Target, a DUF1090 domain-containing protein from Helicobacter: MTKHSGIKSIFVCAMCCSMAYAGAVCDYKIDKAMEGVRSYQAYKNSKKFDENKLKEAKSKLDSLLKSCDDEAVLKEMEEYIAKTKKRYEVAKQNLAILDSSKNPHQITQAKLECKIAHIEYIAAKQEELRLKDLQKSNR

Starting minibinder, 73 residues: DVEDDYDILDPFRERAREMLEEYQEEMAEIESGGGSEPEKERKRNRIRQKHEREINEVEPEFNEVAEEMAKEQ

This is the structural model for those sequences.
Amino acid sequence: MTKHSGIKSIFVCAMCCSMAYAGAVCDYKIDKAMEGVRSYQAYKNSKKFDENKLKEAKSKLDSLLKSCDDEAVLKEMEEYIAKTKKRYEVAKQNLAILDSSKNPHQITQAKLECKIAHIEYIAAKQEELRLKDLQKSNR
Amino acid sequence: DVEDDYDILDPFRERAREMLEEYQEEMAEIESGGGSEPEKERKRNRIRQKHEREINEVEPEFNEVAEEMAKEQ
Repeated sequence: MTKHSGIKSIFVCAMCCSMAYAGAVCDYKIDKAMEGVRSYQAYKNSKKFDENKLKEAKSKLDSLLKSCDDEAVLKEMEEYIAKTKKRYEVAKQNLAILDSSKNPHQITQAKLECKIAHIEYIAAKQEELRLKDLQKSNR
Repeated sequence: DVEDDYDILDPFRERAREMLEEYQEEMAEIESGGGSEPEKERKRNRIRQKHEREINEVEPEFNEVAEEMAKEQ
């Protein structure tokens, strides 16, 4: 099924320029990078718009379209999981050293930071599962 | 980095980040605003309790989803 947006035209042209089929992991990462660009661009008229994040998203997409390797993506994901796990462990340590009776608003901020770090670690592990499943499917 | 594009947990991640940003903004307004220190402390406690309730309301849903995903390994 063809979609009639300018994004579709650009995407098809980029695939032609690549000449080689990227693996299933790379296809997924490219699709997610496209979703990321659209997501940041949707905030263009709001206070939350961050032009630097949009520029980074476009740069990431361009890099993937020019070169992407399934095994390199999986290795990068392993490194990222280790990074998010460490951030979560640090956030838990920061929360643990605070005295609950001494500074309740610092404790509340530390709880929020710990929740964010936990979510990001779990999200990274879920992403790894998806990438490994794509690799096993070999479709 | 790659952290911005995760699937099923993205809404929870965005919500948690918004809660932290909102909390920090509200605290900064209290610190820069006028008023006595006892008045500021009352405002801090109200905002803290508000955000604690908001965290507690979303946490069970998030934990359930995260635990189900972890069990698939």

The site is helical. Most of it runs along the target from Pro104 to Leu129, where aliphatic and charged side chains are interspersed, with Lys29, Lys32, Lys60, Met77 and Tyr80 alongside. All structures, and every gain, loss or tie described here, are computed estimates rather than measurements. Each round modifies the baseline, the best design so far. At the outset, the binder has no reliably modelled position on the target.

## Round 1: positions 13 and 48

With p.Arg13Lys/p.Arg48Ser, predicted affinity is essentially unchanged. The replacements, one in each binder helix, leave the complex as uncertain as before, so there are no contacts to interpret. The starting design remains the baseline.

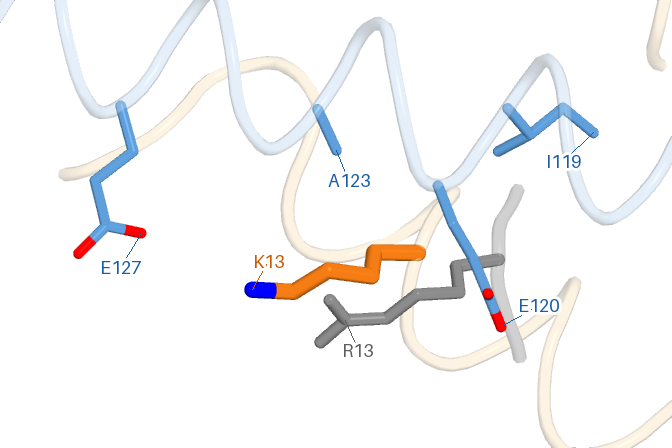
Replacement p.Arg13Lys near target Ile119 and Glu120, with the old side chain gray, the new one orange and target residues blue. Dashes in these pictures mark polar contacts in a single prediction; a bond that most other predictions lack is treated as absent in the text.

## Round 2: position 2

The loop replacement p.Val2Leu performs comparably in silico. The binder now has a defined placement, with Leu2 against target Glu76, Glu79 and Tyr80, but this brings no clear advantage, and Val2 stays.

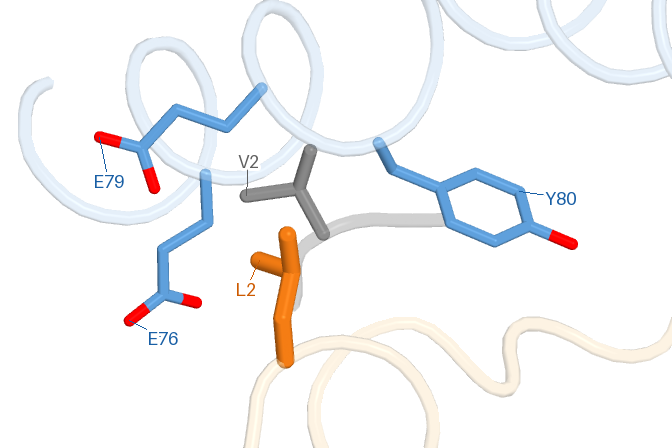
Replacement p.Val2Leu with target Glu76, Glu79 and Tyr80, the old binder overlaid on the new pose.

## Round 3: positions 23 and 69

The variant p.Tyr23Phe/p.Met69Val is predicted to bind better and becomes the baseline. A defined complex emerges: Phe23, in the first helix, rests on target His105, Thr108, Gln109 and Leu112, while Val69, in the second, meets Ile122, Lys125 and Gln126. Nonpolar contacts at both ends of the target helix may steady the binder, although neither replacement can be credited alone.

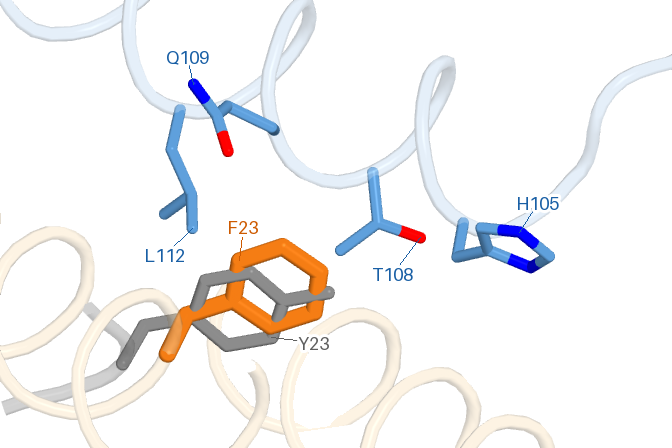
Replacement p.Tyr23Phe with target His105, Thr108, Gln109 and Leu112.

## Round 4: positions 6, 23 and 44

For p.Tyr6Glu/p.Phe23Tyr/p.Arg44Lys, the modelled interaction holds steady. Tyr23 retains the ring's contacts except with target His105, which Lys44 touches as Arg44 did. Glu6 only grazes target Lys32. Nothing is adopted, but the tie suggests that the hydroxyl at position 23 is no great obstacle.

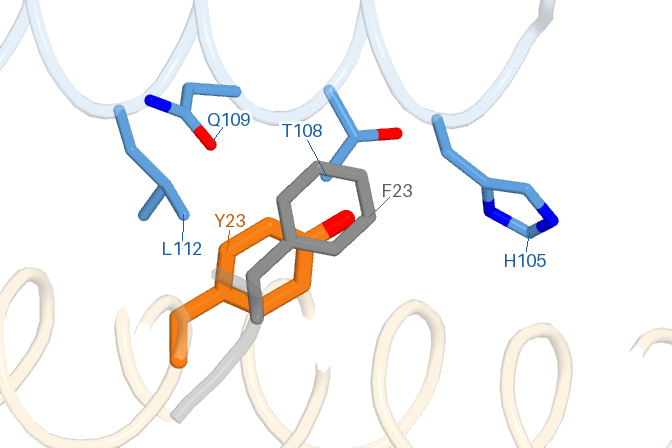
Replacement p.Phe23Tyr beside target His105, Thr108, Gln109 and Leu112.

## Round 5: positions 13, 16 and 44

The combination p.Arg13Lys/p.Ala16Gly/p.Arg44Gln underperforms in silico and is discarded. In the baseline, Arg13 forms a salt bridge with target Glu120, Ala16 touches Ile116, and Arg44 touches His105. The variant has no dependable placement. Glycine is a plausible cause, since it removes a packing methyl group and destabilizes helices, but it is not tested separately.

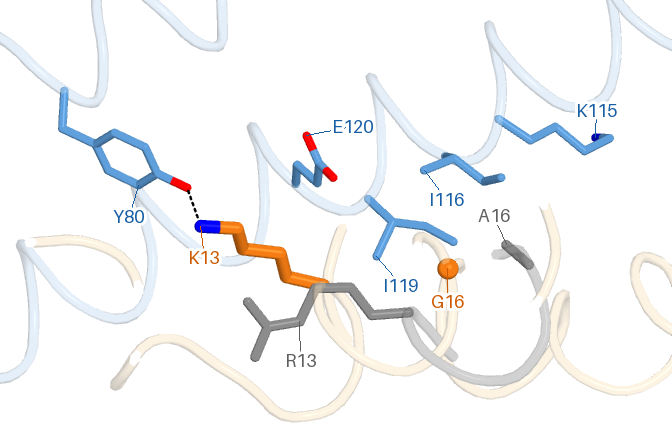
Replacements p.Arg13Lys/p.Ala16Gly with target Ile116, Ile119 and Glu120.

## Round 6: positions 5 and 63

Predicted affinity is lower with p.Asp5Phe/p.Asn63Gln, and the baseline stands. Asp5, in the loop, pairs with target Lys29 despite lying near the like-charged Glu127, whereas Asn63 makes no lasting contact. The variant's placement becomes uncertain, perhaps because this version of the binder relies on that salt bridge.

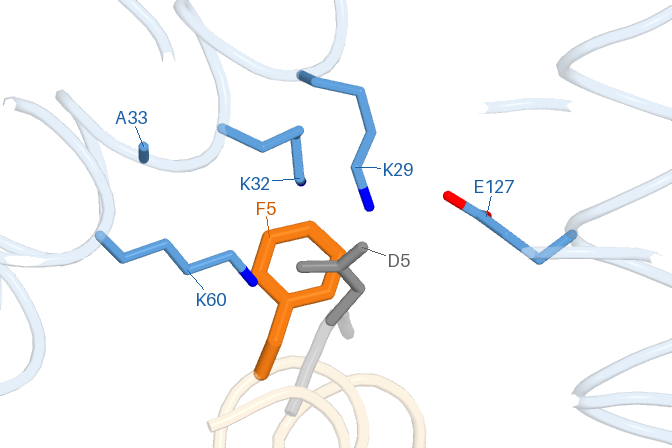
Replacement p.Asp5Phe overlaid on the earlier pose, with target Lys29, Lys32 and Glu127.

## Round 7: positions 16 and 17

The modelled interaction gets stronger with p.Ala16Val/p.Arg17Ile, and both replacements are carried forward. Ala16 reached only target Ile116, whereas Val16 also reaches Lys115 and Ile119. Ile17 exchanges arginine's salt bridge with Glu120 for packing against Ile116. Together, the branched side chains probably cover this hydrophobic patch well enough to outweigh the lost ion pair.

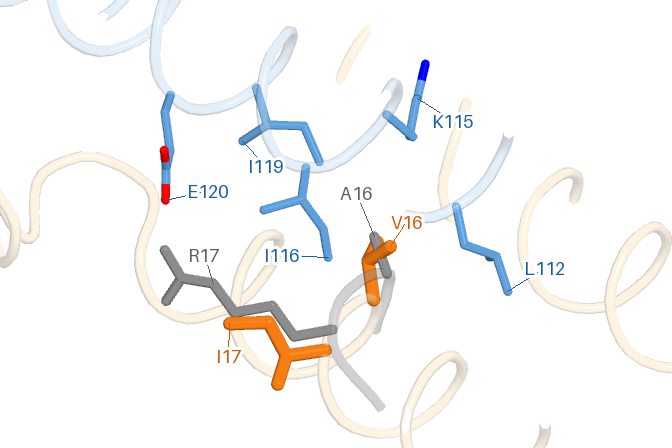
Replacements p.Ala16Val/p.Arg17Ile with target Lys115, Ile116, Ile119 and Glu120.

## Round 8: positions 23, 62 and 72

Introducing p.Phe23Tyr/p.Phe62Trp/p.Glu72Met leaves predicted affinity about level. Tyr23 hydrogen-bonds to the backbone of target His105, and Met72 lies against Leu129, which Glu72 only brushed. Trp62 keeps phenylalanine's contacts with His118, Ile119 and Ile122 but loses Lys115. Gains and losses may cancel, and the baseline is retained.

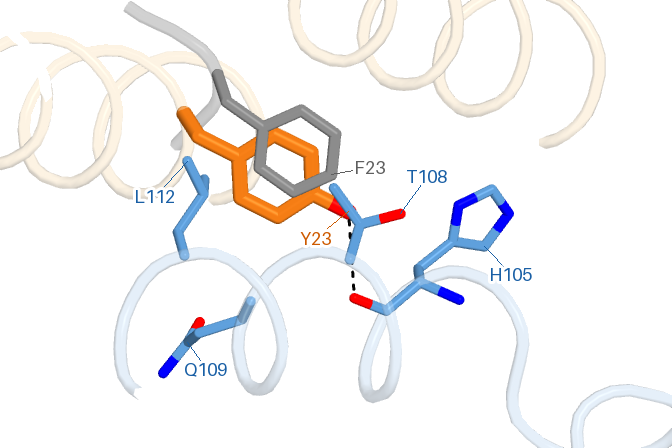
Replacement p.Phe23Tyr among target His105, Thr108, Gln109 and Leu112.

## Round 9: position 20

The single replacement p.Leu20Phe is predicted to bind worse, so leucine stays. Leu20, in the first helix, fits against target Gln109, Leu112, Glu113 and Ile116. Phenylalanine loses Gln109, and binder Phe62 also parts from target Lys115. Both side chains are hydrophobic, so shape is the likely issue: the rigid ring may disturb the fit of the helices.

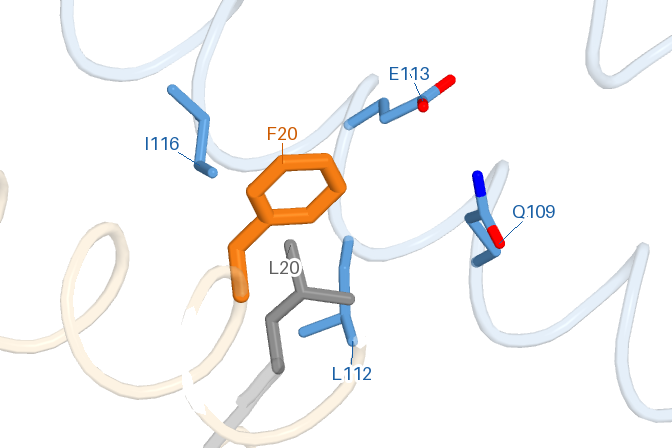
Replacement p.Leu20Phe with target Gln109, Leu112, Glu113 and Ile116.

## Round 10: positions 3 and 27

In silico, p.Glu3Pro/p.Met27Leu ties with the baseline and is not kept. Pro3 skims target Tyr80, where Glu3 had no persistent partner. Leu27 has less contact with His105 than methionine did, and binder Phe23 loses Leu112. These shifts appear to matter little overall.

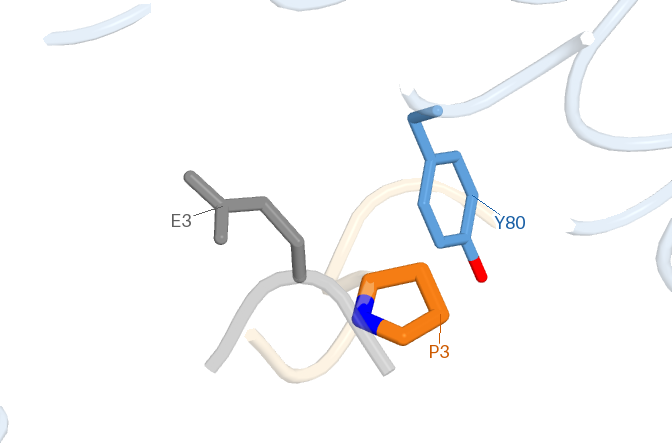
Replacement p.Glu3Pro beside target Tyr80, the old binder overlaid on the new pose.

## Round 11: position 55

Predicted affinity is higher with p.Ile55Leu, which sets a new baseline. Ile55, in the second helix, touches target Leu112, while Leu55 reaches both Leu112 and Lys115. Because the residues are isomers, the gain probably reflects geometry. Leucine branches farther from the backbone, which may let it meet the lysine's hydrocarbon stem, and it also suits helices well.

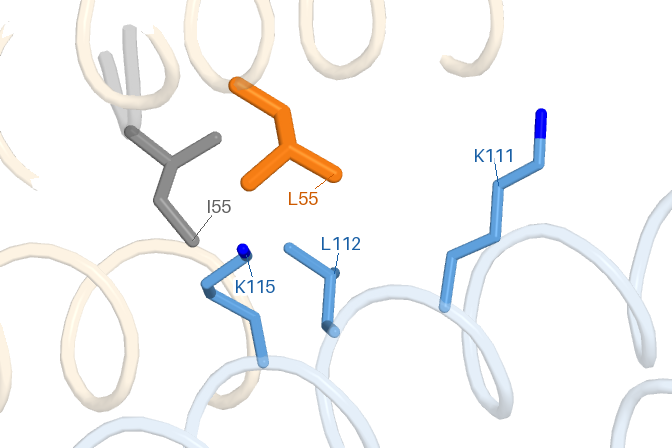
Replacement p.Ile55Leu with target Lys111, Leu112 and Lys115.

## Round 12: positions 6 and 10

The pair p.Tyr6Ser/p.Asp10Ala makes no appreciable difference to predicted binding and is set aside. Ser6 gives up tyrosine's packing on target Lys32 and just brushes Gln126 and Arg130. Ala10 loses aspartate's faint contacts with Ile119 and Ala123. New packing by binder Leu9 on Ile122 and binder Leu55 on Lys111 may compensate.

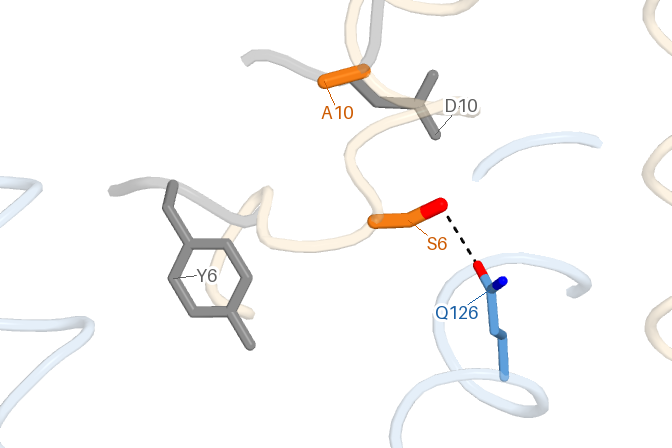
Replacements p.Tyr6Ser/p.Asp10Ala with target Gln126, the old binder overlaid on the new pose.

## Round 13: positions 20, 59 and 62

With p.Leu20Arg/p.Glu59Lys/p.Phe62Tyr, the modelled interaction gets much weaker, and the variant is rejected. Arg20 gains a salt bridge to target Glu113 but loses Gln109 and Leu112. Reversing the charge at position 59 removes the salt bridge to Lys115. Tyr62 merely grazes Ile119 and Ile122, where phenylalanine packed closely. The binder shifts, and its Val16, Ile17 and Met19 also lose contacts. Polar groups in the hydrophobic center and charge repulsion could both contribute.

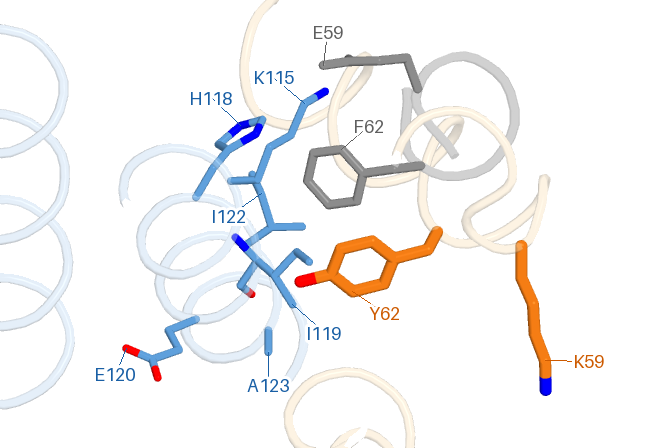
Replacements p.Glu59Lys/p.Phe62Tyr with target Lys115, His118, Ile119 and Ile122.

## Round 14: positions 3 and 17

The variant p.Glu3Leu/p.Ile17Asn is predicted to bind far worse and is dropped. No reliable placement remains. In the baseline, Glu3 hardly reaches target Tyr80, while Ile17 covers Ile116. Since position 3 tolerated proline, suspicion falls on Asn17, which is short, polar and a poor helix former, though Leu3 cannot be excluded.

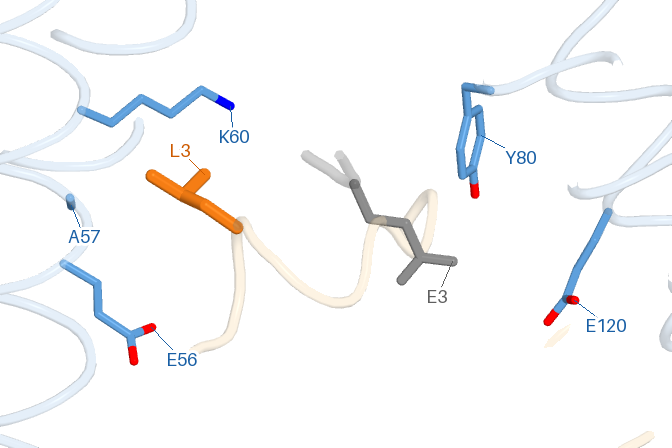
Replacement p.Glu3Leu overlaid on the earlier pose, with target Lys60 and Tyr80.

## Round 15: positions 5, 23 and 44

The combination p.Asp5Phe/p.Phe23Tyr/p.Arg44Lys outperforms the baseline in silico and replaces it. Phe5 settles against target Met77, Tyr80, Ala123, Ala124 and Glu127, and neighboring binder Tyr6 gains a hydrogen bond to Tyr80. Tyr23 hydrogen-bonds to the His105 backbone, and Lys44 touches His105, which Arg44 no longer did.

Unlike in round 6, Asp5 has no steady contact to sacrifice, which may explain the different result. The other two replacements were part of a tie in round 4, pointing toward Phe5 without isolating its effect.

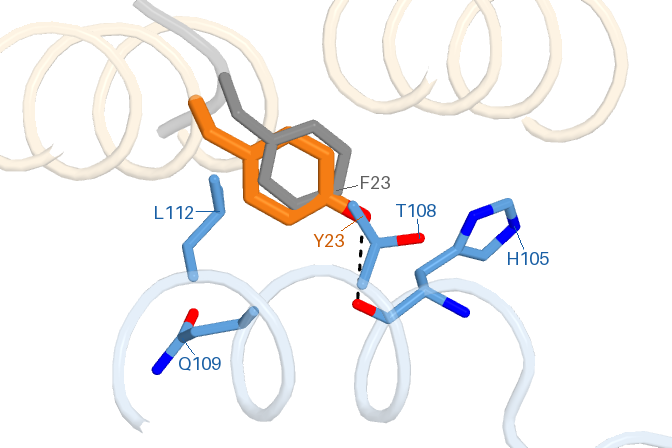
Replacement p.Phe23Tyr next to target His105, Thr108, Gln109 and Leu112.

## Round 16: positions 12 and 13

Predicted affinity stays much the same with p.Phe12Leu/p.Arg13Lys, so neither is retained. Leu12, like phenylalanine, only skirts target Ile119. Lys13 touches Glu120 without arginine's salt bridge, suggesting that this pair is dispensable. Binder Phe5 also loses Met77 and Tyr80, while binder Leu9 gains Ile119.

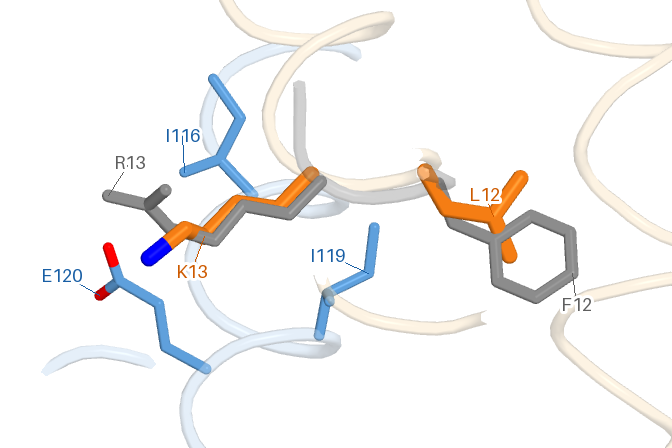
Replacements p.Phe12Leu/p.Arg13Lys with target Ile116, Ile119 and Glu120.

## Round 17: positions 63 and 70

The modelled interaction is little altered by p.Asn63Gln/p.Ala70Asp, and the baseline continues. Gln63 remains marginal, like asparagine. Asp70 forms a salt bridge with target Lys125, where alanine had no steady contact, but the bond from binder Tyr6 to Tyr80 disappears. An ion pair at the interface edge may add little because water competes for both charges.

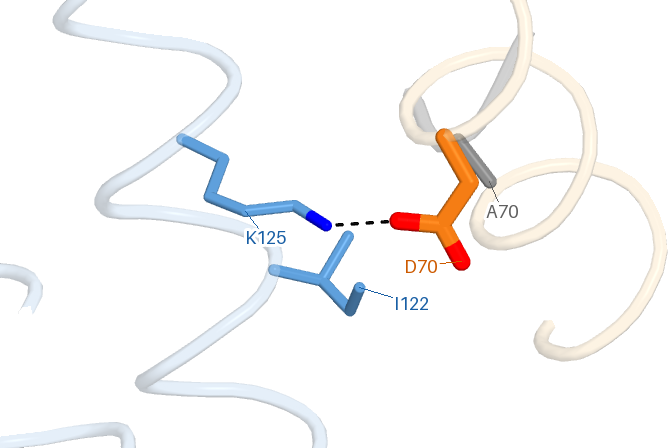
Replacement p.Ala70Asp with target Ile122 and Lys125.

## Round 18: positions 59 and 72

Computed binding for p.Glu59Asp/p.Glu72Ala roughly matches the baseline, which is kept. The shorter Asp59 preserves the salt bridge to target Lys115 but loses glutamate's packing against it, so charge seems more important than length. Ala72, like glutamate, scarcely meets Leu129.

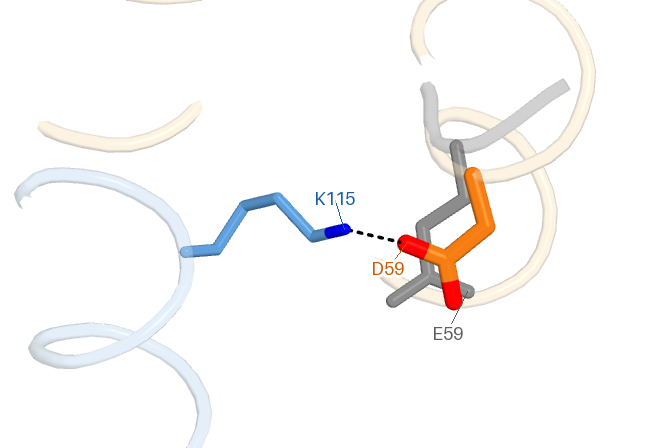
Replacement p.Glu59Asp opposite target Lys115.

## The resulting design

The best design comes from round 15 and is predicted to bind far better than the start, with a confidently modelled interface. It carries p.Asp5Phe/p.Ala16Val/p.Arg17Ile/p.Arg44Lys/p.Ile55Leu/p.Met69Val, with position 23 back at tyrosine.

Final sequence: DVEDFYDILDPFRERVIEMLEEYQEEMAEIESGGGSEPEKERKKNRIRQKHERELNEVEPEFNEVAEEVAKEQ

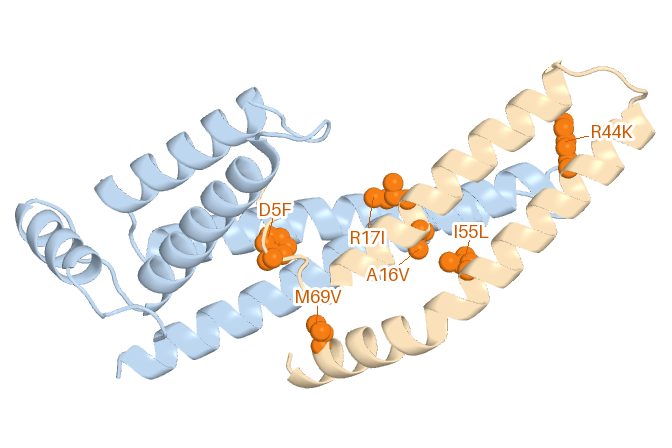
The final complex, with the target pale blue, the binder pale orange and side chains that differ from the start as orange spheres.

The predictions favor closely fitted nonpolar side chains along target Leu112, Ile116, Ile119, Ile122 and the stem of Lys115. The binder supplies Val16, Ile17, Leu20, Leu55, Phe62 and Val69, with the clearest evidence, from single replacements, for leucine at 20 and 55. Either phenylalanine or tyrosine serves at 23, near target His105, and an acidic residue at 59 complements Lys115. Once the helices are seated, Phe5 appears useful near target Tyr80 and Ala123.

The predictions disfavor phenylalanine at 20. Less certainly, because they arrive in combinations, they also disfavor glycine at 16, asparagine at 17, arginine at 20, lysine at 59 and tyrosine at 62. Extra salt bridges at the edges bring no evident predicted gain, so the priority is to preserve the hydrophobic fit at the center.